The starting design is an antibody Fv set against a DUF59 domain-containing protein from Alphaproteobacteria. All structures and binding outcomes here are computed, and none has been measured.

Target: MAQRQVEAIVAAIADIYGAPNESGMLCCTLEAVNAGGTDVSIQVMADSINISPYPYSEEPLTRLELSGALEELEDMELELVDWDANAFATVGTAGNEPVDVARLVDETFTKVLGCDAGYDPRATTEDLG

Starting design: VH: QVQLVQSGGGVVQPGRSLKLSCLASGYDFLLYYMNWVKQRPGRGLEWIGRILPIVGTTHYNQDFKDRFTISRDKSKNTLYLQMNSLRPEDTAVYYCARNVKRAFADWGQGTLVTVSS VL: DIQMTQSPSTLSASVGDRVTITCKASENIDKYLSWYQQKPGKAPKLLIYGASKLHTGVPSRFSGSGSGTDFTLTISSLQPDDFATYYCGQGNKLPWTFGQGTKVEVK

Predicted complex (target, then binder):
């Protein structure tokens, strides 16, 4: 089940890490509807992801750890970039492989944003430069 | 258990072509960069290039870009190296290798290519 | 291209010795440095990634340190199985590049 989502996410974000992203400004927005019917999204850029909405008052890296989203992501290096309680969280992902970022995105959708195991992420890529 | 099983080597004359194969198992082949690495006898390691199998995007060392092409067959979990216009200096063992954590974590057993008149 | 220079090229040692191999990058590669062991007729084997992180199944007598341009592989007490050639490799910027190797041989 999670394997289908991870494959879809890797395919969607691959250009961010390759030759098509010469500007460094490619952004892939992944959207889903969670089990409660709320629209949720994660935007992926070369060095970060942005979680929106982030409906928590806890620091994002602490929330990710407590939710269990990081349990299967051994040695993944994450950095808190910016956040606003109950609004958004931006987490730095520099130096990680695309598959590791995709696994983080999948775990965040299910364990932080409340998506069911069968959720269907929809991807849109834009050059913000 | 990750396994990379290589085939396709041999002895060829200069100017000929060869296609090397690397059969992958024990992991999701589509999701990891796969690489080719050259090692001349008694020499160090030289990266040739890589491919991300799910989308087919490649990156090459400039030294190999004109004569060598990396491809894959997603349904066969197989990575390929097409080598054209072979020269005596292409005599080497060729490895396929999988990237994990910006390192080469898994390696094939190597394929010897000998280019000799 | 980032040039990787290993020292020494050859090292004679006895079982039980502390062995140190260095690797210098021509520009900053952060911590994206890996160490490999290779025995004759075999593929390289990953020992260390991320400059200091031990790969699964690698004995704890192996350790790595450094960041930026200067890196070190240490074998705390050399064992018979450790006579081999060692390579560093950088994973910071394409093309991936390797050091020229260090052969560790019986004294």

H: and L: mark the binder's heavy and light chains, each numbered sequentially, and residues without a prefix belong to the target. CDR-H1 and CDR-H2 lie against the target's helices, around E7 to A14 and P98 to R103. CDR-H3 and the light chain meet the loops carrying E74, D75, E77, G95 and E97.

## Round 1: L:Y49->R

The framework residue L:Y49 hydrogen-bonds to D75. Does L:Y49->R weaken predicted binding?

No, it is about equally effective, and the starting design stays. Arginine makes a salt bridge with D75, and H:K101 settles against D100. Trading one polar contact for another apparently gains little.

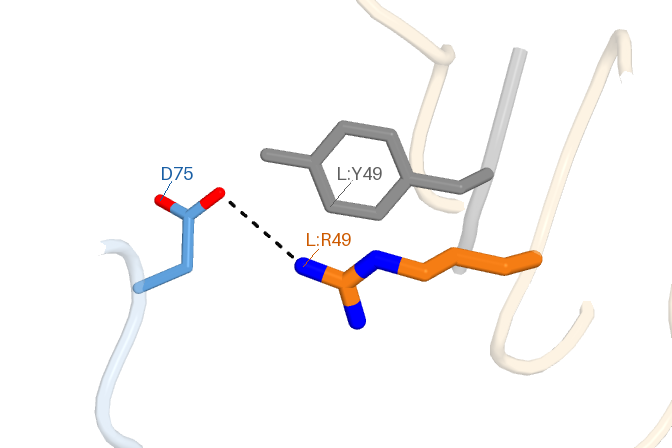
L:Y49->R beside D75, with the old side chain gray, the new one orange and target residues blue. Here and below, any dashes link polar atoms that lie close in one sampled model; the text goes by what most predictions agree on, which may be fewer bonds.

## Round 2: H:R50->V

H:R50, in CDR-H2, only grazes Y17. Would H:R50->V outperform the best design so far?

No, it is predicted to do far worse, with no reliable binding pose. So slight a contact does not explain the loss, though arginine may support neighboring loops.

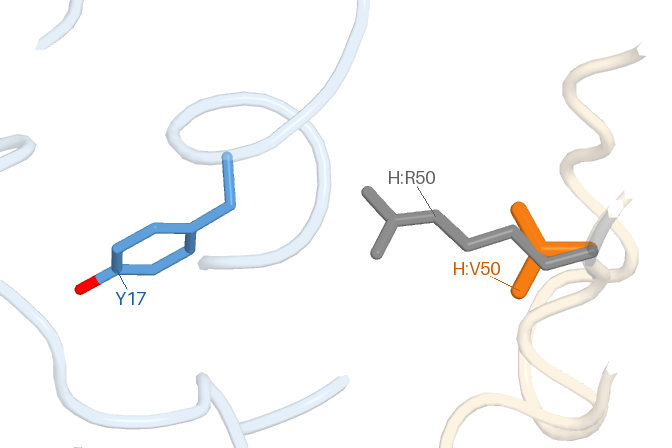
H:R50->V, shown with Y17.

## Round 3: H:Y32->E

In CDR-H1, H:Y32 rests on V99 and hydrogen-bonds to R103. Is H:Y32->E harmful to modelled binding?

Yes, severely, and the binder cannot be placed with confidence. Glutamate could in principle pair with R103, but probably cannot replace the ring's cover over V99.

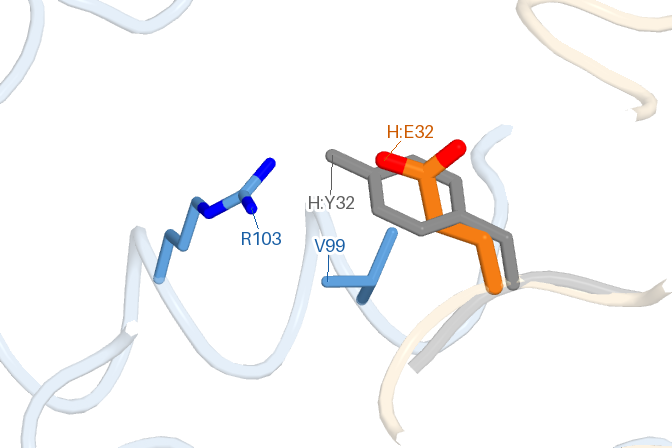
H:Y32->E, shown with V99 and R103.

## Round 4: H:R102->E

H:R102, in CDR-H3, lies against G95 and hydrogen-bonds to its backbone, while its own backbone bonds to E97. Is H:R102->E likely to gain or lose affinity?

It is predicted to lose a great deal. Glutamate only brushes G95 and E97, and both hydrogen bonds disappear. A negative charge is plausibly unwelcome so near E97.

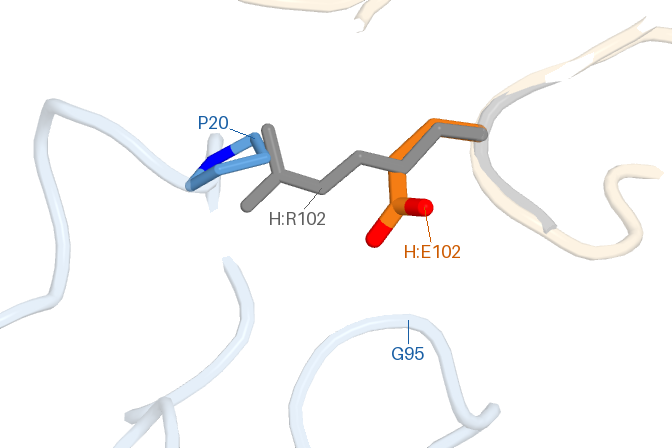
H:R102->E with P20 and G95, the old binder laid onto the new pose.

## Round 5: H:L31->N

H:L31, in CDR-H1, nestles against E7, V10 and V99. Which should bind more tightly, H:L31->N or the best design so far?

The best design so far, by a wide predicted margin. The variant finds no dependable pose. Asparagine is near leucine in size, but its polar amide likely suits the two valines poorly.

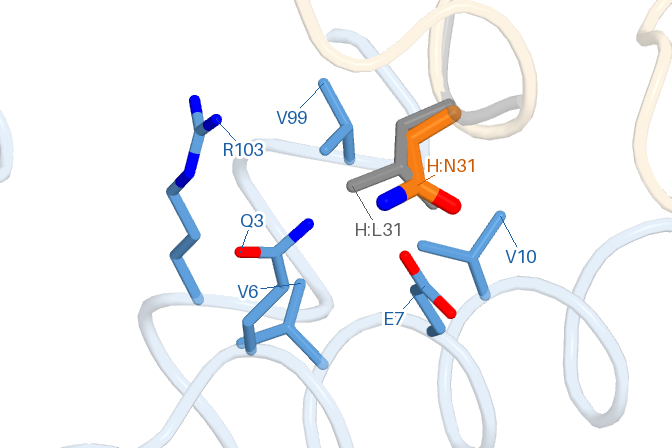
H:L31->N, shown with Q3, V6, E7, V10, V99 and R103.

## Round 6: H:Y33->T

H:Y33, in CDR-H1, lies against P98. Does H:Y33->T make the binder less effective?

Yes, far less in the prediction, which leaves the pose uncertain. Aromatic rings stack well on proline, and threonine is probably too short to substitute.

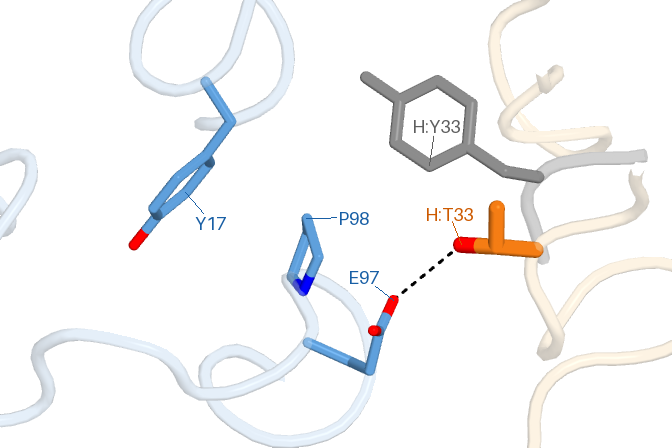
H:Y33->T, shown with Y17, E97 and P98.

## Round 7: H:V55->I

H:V55, in CDR-H2, contacts A11 and A14. Can we expect H:V55->I to beat the best design so far?

No, computed binding falls sharply, and no convincing pose emerges. Isoleucine adds just one carbon, which suggests there is little spare room against these alanines.

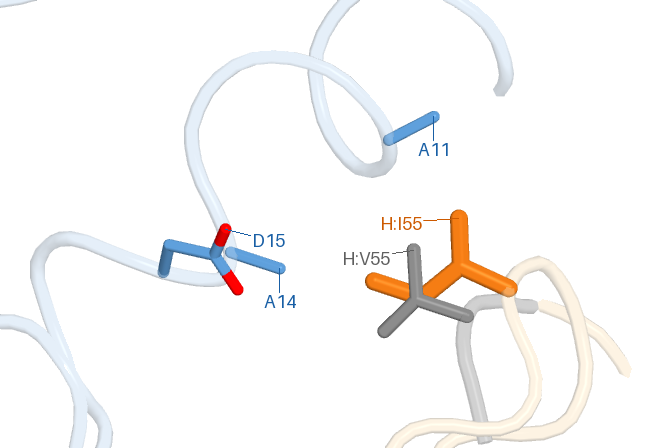
H:V55->I, shown with A11, A14 and D15.

## Round 8: H:I54->Y

Next door, H:I54 sits on E7 and A11. Is H:I54->Y deleterious?

Yes, strongly so by prediction, with no trustworthy placement on the target. A long, rigid ring may not fit where the compact isoleucine meets the helix.

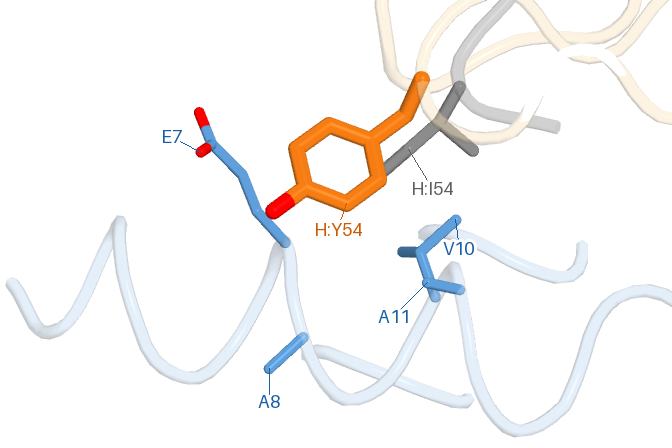
H:I54->Y, shown with E7, A8, V10 and A11.

## Round 9: H:K101->R

H:K101, in CDR-H3, hydrogen-bonds to the backbone of E74. Should H:K101->R raise or lower affinity?

It is expected to lower it greatly. Arginine leans on D75 and forms a salt bridge with it, and its backbone bonds to E97. However, the E74 bond is gone, as is the bond from L:Y49 to D75. The larger charged group may disrupt more than it supplies.

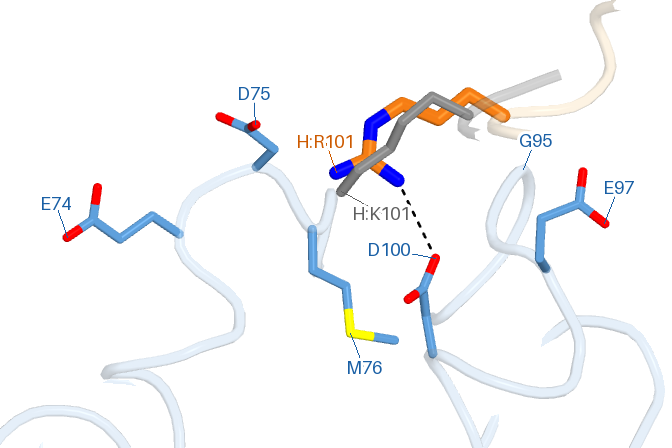
H:K101->R, shown with E74, D75, M76, G95, E97 and D100.

## Round 10: H:Y32->K

Back to H:Y32, with its contacts to V99 and R103. Which binds more tightly in the model, H:Y32->K or the best design so far?

The best design so far, and by a lot. The lysine variant has no well-defined pose. Since both charges fare badly here, losing the ring is the likelier common cause.

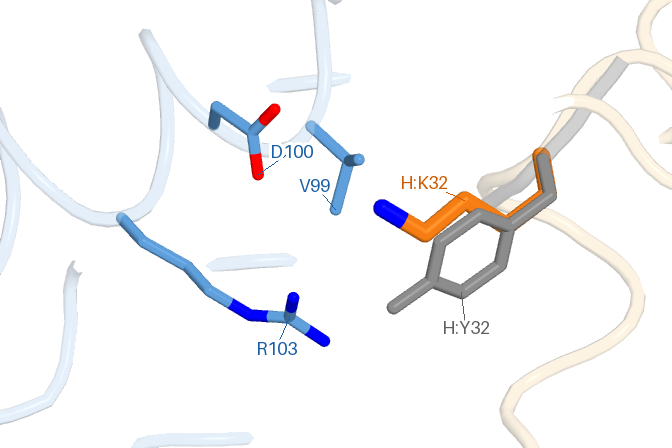
H:Y32->K with V99, D100 and R103, the variant laid onto the earlier design's pose.

## Round 11: H:L52->M

H:L52, in CDR-H2, makes only glancing contact with V10 and A14. Does H:L52->M weaken binding?

No, it is predicted to strengthen it, and this variant becomes the best design so far. Methionine still touches both lightly and also reaches P98, while H:T57 gains a hydrogen bond to D15. The flexible, unbranched side chain may let the loop seat more closely.

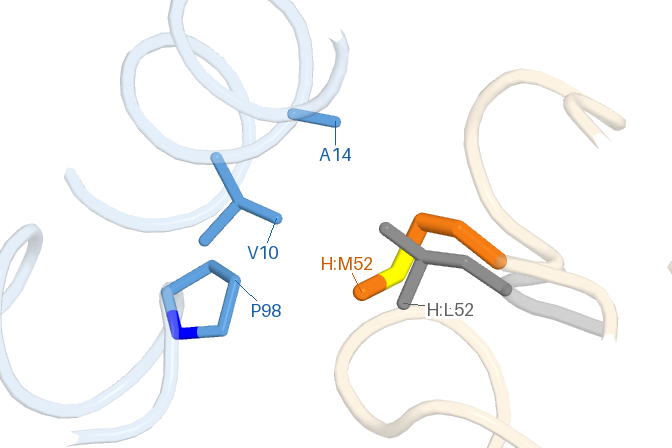
H:L52->M, shown with V10, A14 and P98.

## Round 12: H:R102->L

With H:M52 in place, H:R102 rests on G95 and keeps its backbone bond to E97. Would H:R102->L outperform this design?

Yes, predicted binding improves, and the mutation is carried forward alongside H:M52. Leucine preserves both contacts, and H:H59 gains a hydrogen bond to the backbone of G18. Positive charge thus seems dispensable here. Leucine may cover the glycine without the cost of burying a charge, which glutamate could not do.

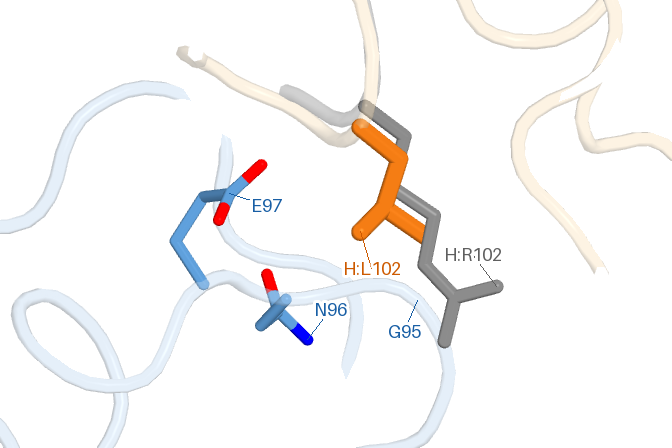
H:R102->L, shown with G95, N96 and E97.

## Round 13: H:A103->I

H:A103, in CDR-H3, scarcely reaches E97. Is H:A103->I harmful?

Yes, the computed loss is large. Isoleucine makes no stable target contact, and the bond from H:H59 to G18 is lost. Its bulk perhaps distorts the loop.

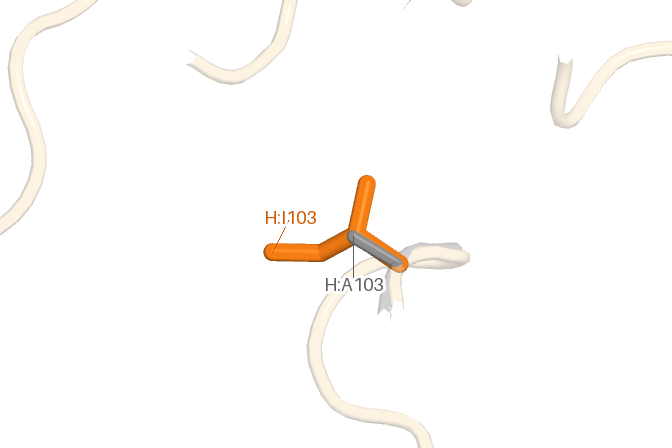
H:A103->I, with no target residue close enough to be drawn.

## Round 14: H:Y32->Q

H:Y32 still covers V99 and bonds to R103. Is H:Y32->Q likely to gain or lose affinity?

It is predicted to lose, though less steeply than the charged replacements did in the starting design. Glutamine just skims V99 and makes no bond to R103. Even a neutral polar side chain seems unable to do both of tyrosine's jobs.

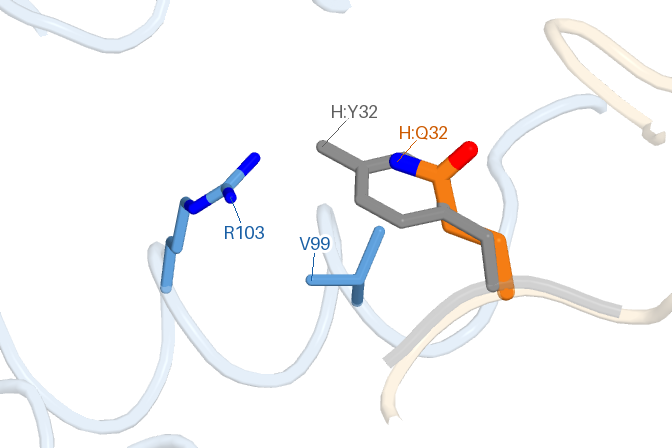
H:Y32->Q, shown with V99 and R103.

## Round 15: L:Y32->R

The light chain's L:Y32, in CDR-L1, lies against G95. Which should bind more tightly, L:Y32->R or the best design so far?

Neither; they look equivalent in the prediction, and tyrosine stays. Arginine only brushes A94 and G95. H:K101 gains a salt bridge with D100, H:L102 meets E97, and L:L94 meets P20. Meanwhile, the hydrogen bonds from H:Y33 to A14 and H:H59 to G18 disappear, along with the salt bridge from L:K31 to E77. These gains and losses appear to cancel.

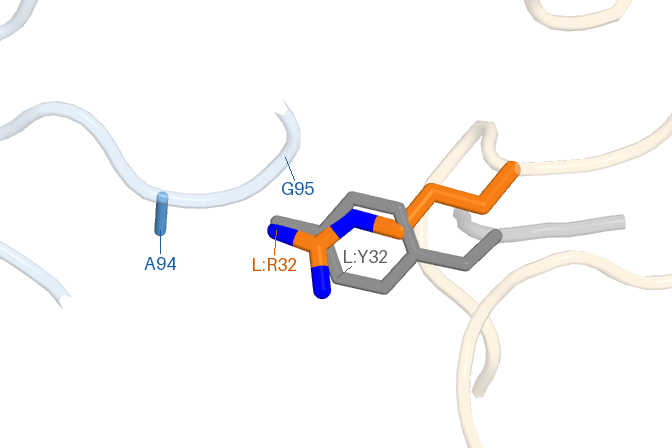
L:Y32->R, shown with A94 and G95.

## Round 16: H:V55->T

H:V55 now rests on A11. Does H:V55->T make the binder less effective?

No, modelled binding is about the same, and valine stays. Threonine keeps the A11 contact and has nearly valine's shape. Together with the earlier isoleucine result, this suggests that size matters more here than polarity.

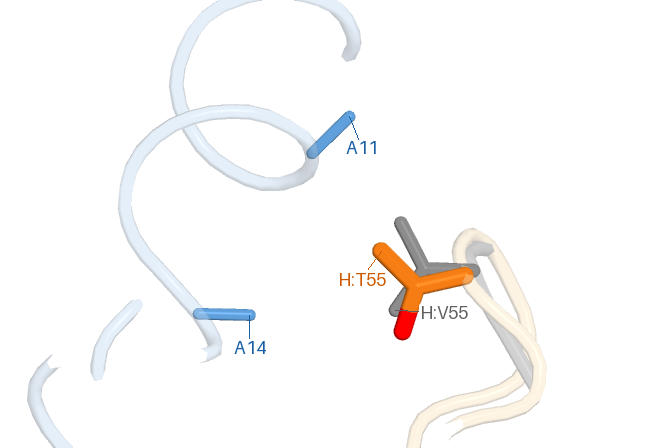
H:V55->T, shown with A11 and A14.

## Round 17: H:L31->G

H:L31 continues to contact E7, V10 and V99. Can we expect H:L31->G to beat the best design so far?

No, it is predicted to fall far short, without a credible pose. Glycine removes the side chain and may loosen the loop. As with asparagine, the likely problem is lost nonpolar contact between two target helices.

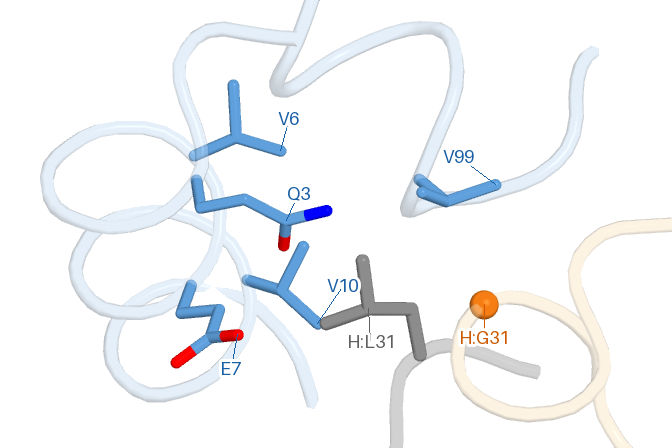
H:L31->G, shown with Q3, V6, E7, V10 and V99.

## The resulting design

The best design overall is H:L52->M/H:R102->L, predicted to bind far better than the start, with a confidently modelled interface.

Final design: VH: QVQLVQSGGGVVQPGRSLKLSCLASGYDFLLYYMNWVKQRPGRGLEWIGRIMPIVGTTHYNQDFKDRFTISRDKSKNTLYLQMNSLRPEDTAVYYCARNVKLAFADWGQGTLVTVSS VL: DIQMTQSPSTLSASVGDRVTITCKASENIDKYLSWYQQKPGKAPKLLIYGASKLHTGVPSRFSGSGSGTDFTLTISSLQPDDFATYYCGQGNKLPWTFGQGTKVEVK

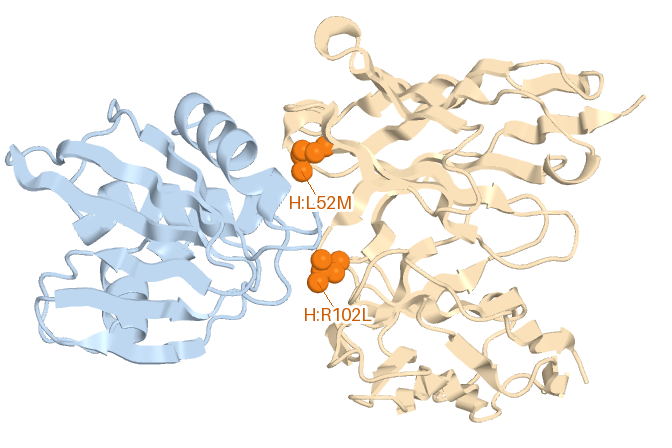
The whole final complex, with the target pale blue, the binder pale orange and the side chains that differ from the start as orange spheres.

## What this target wants

The predictions favor close, largely nonpolar heavy-chain contact with the helices: leucine at H:31 against V10 and V99, tyrosine at H:32 for V99 and R103, and tyrosine at H:33 on P98. In CDR-H2 they favor flexible methionine at H:52, isoleucine at H:54, and a small branched residue, valine or threonine, at H:55. Arginine is preferred at H:50, where it bonds to the backbone of Y17 in the final model.

Against the loops, they favor lysine at H:101 for the E74 backbone, leucine at H:102 over G95, and a small alanine at H:103. The light chain keeps salt bridges from L:K31 and L:K53 to E77, and tolerates arginine at L:49 or L:32 without benefit.

The predictions argue against extra bulk at H:54, H:55 or H:103, stripping nonpolar surface from H:31 to H:33, and acid at H:102. Although the target's surface is acidic, none of the newly introduced positive side chains improves predicted binding, even when it forms a salt bridge.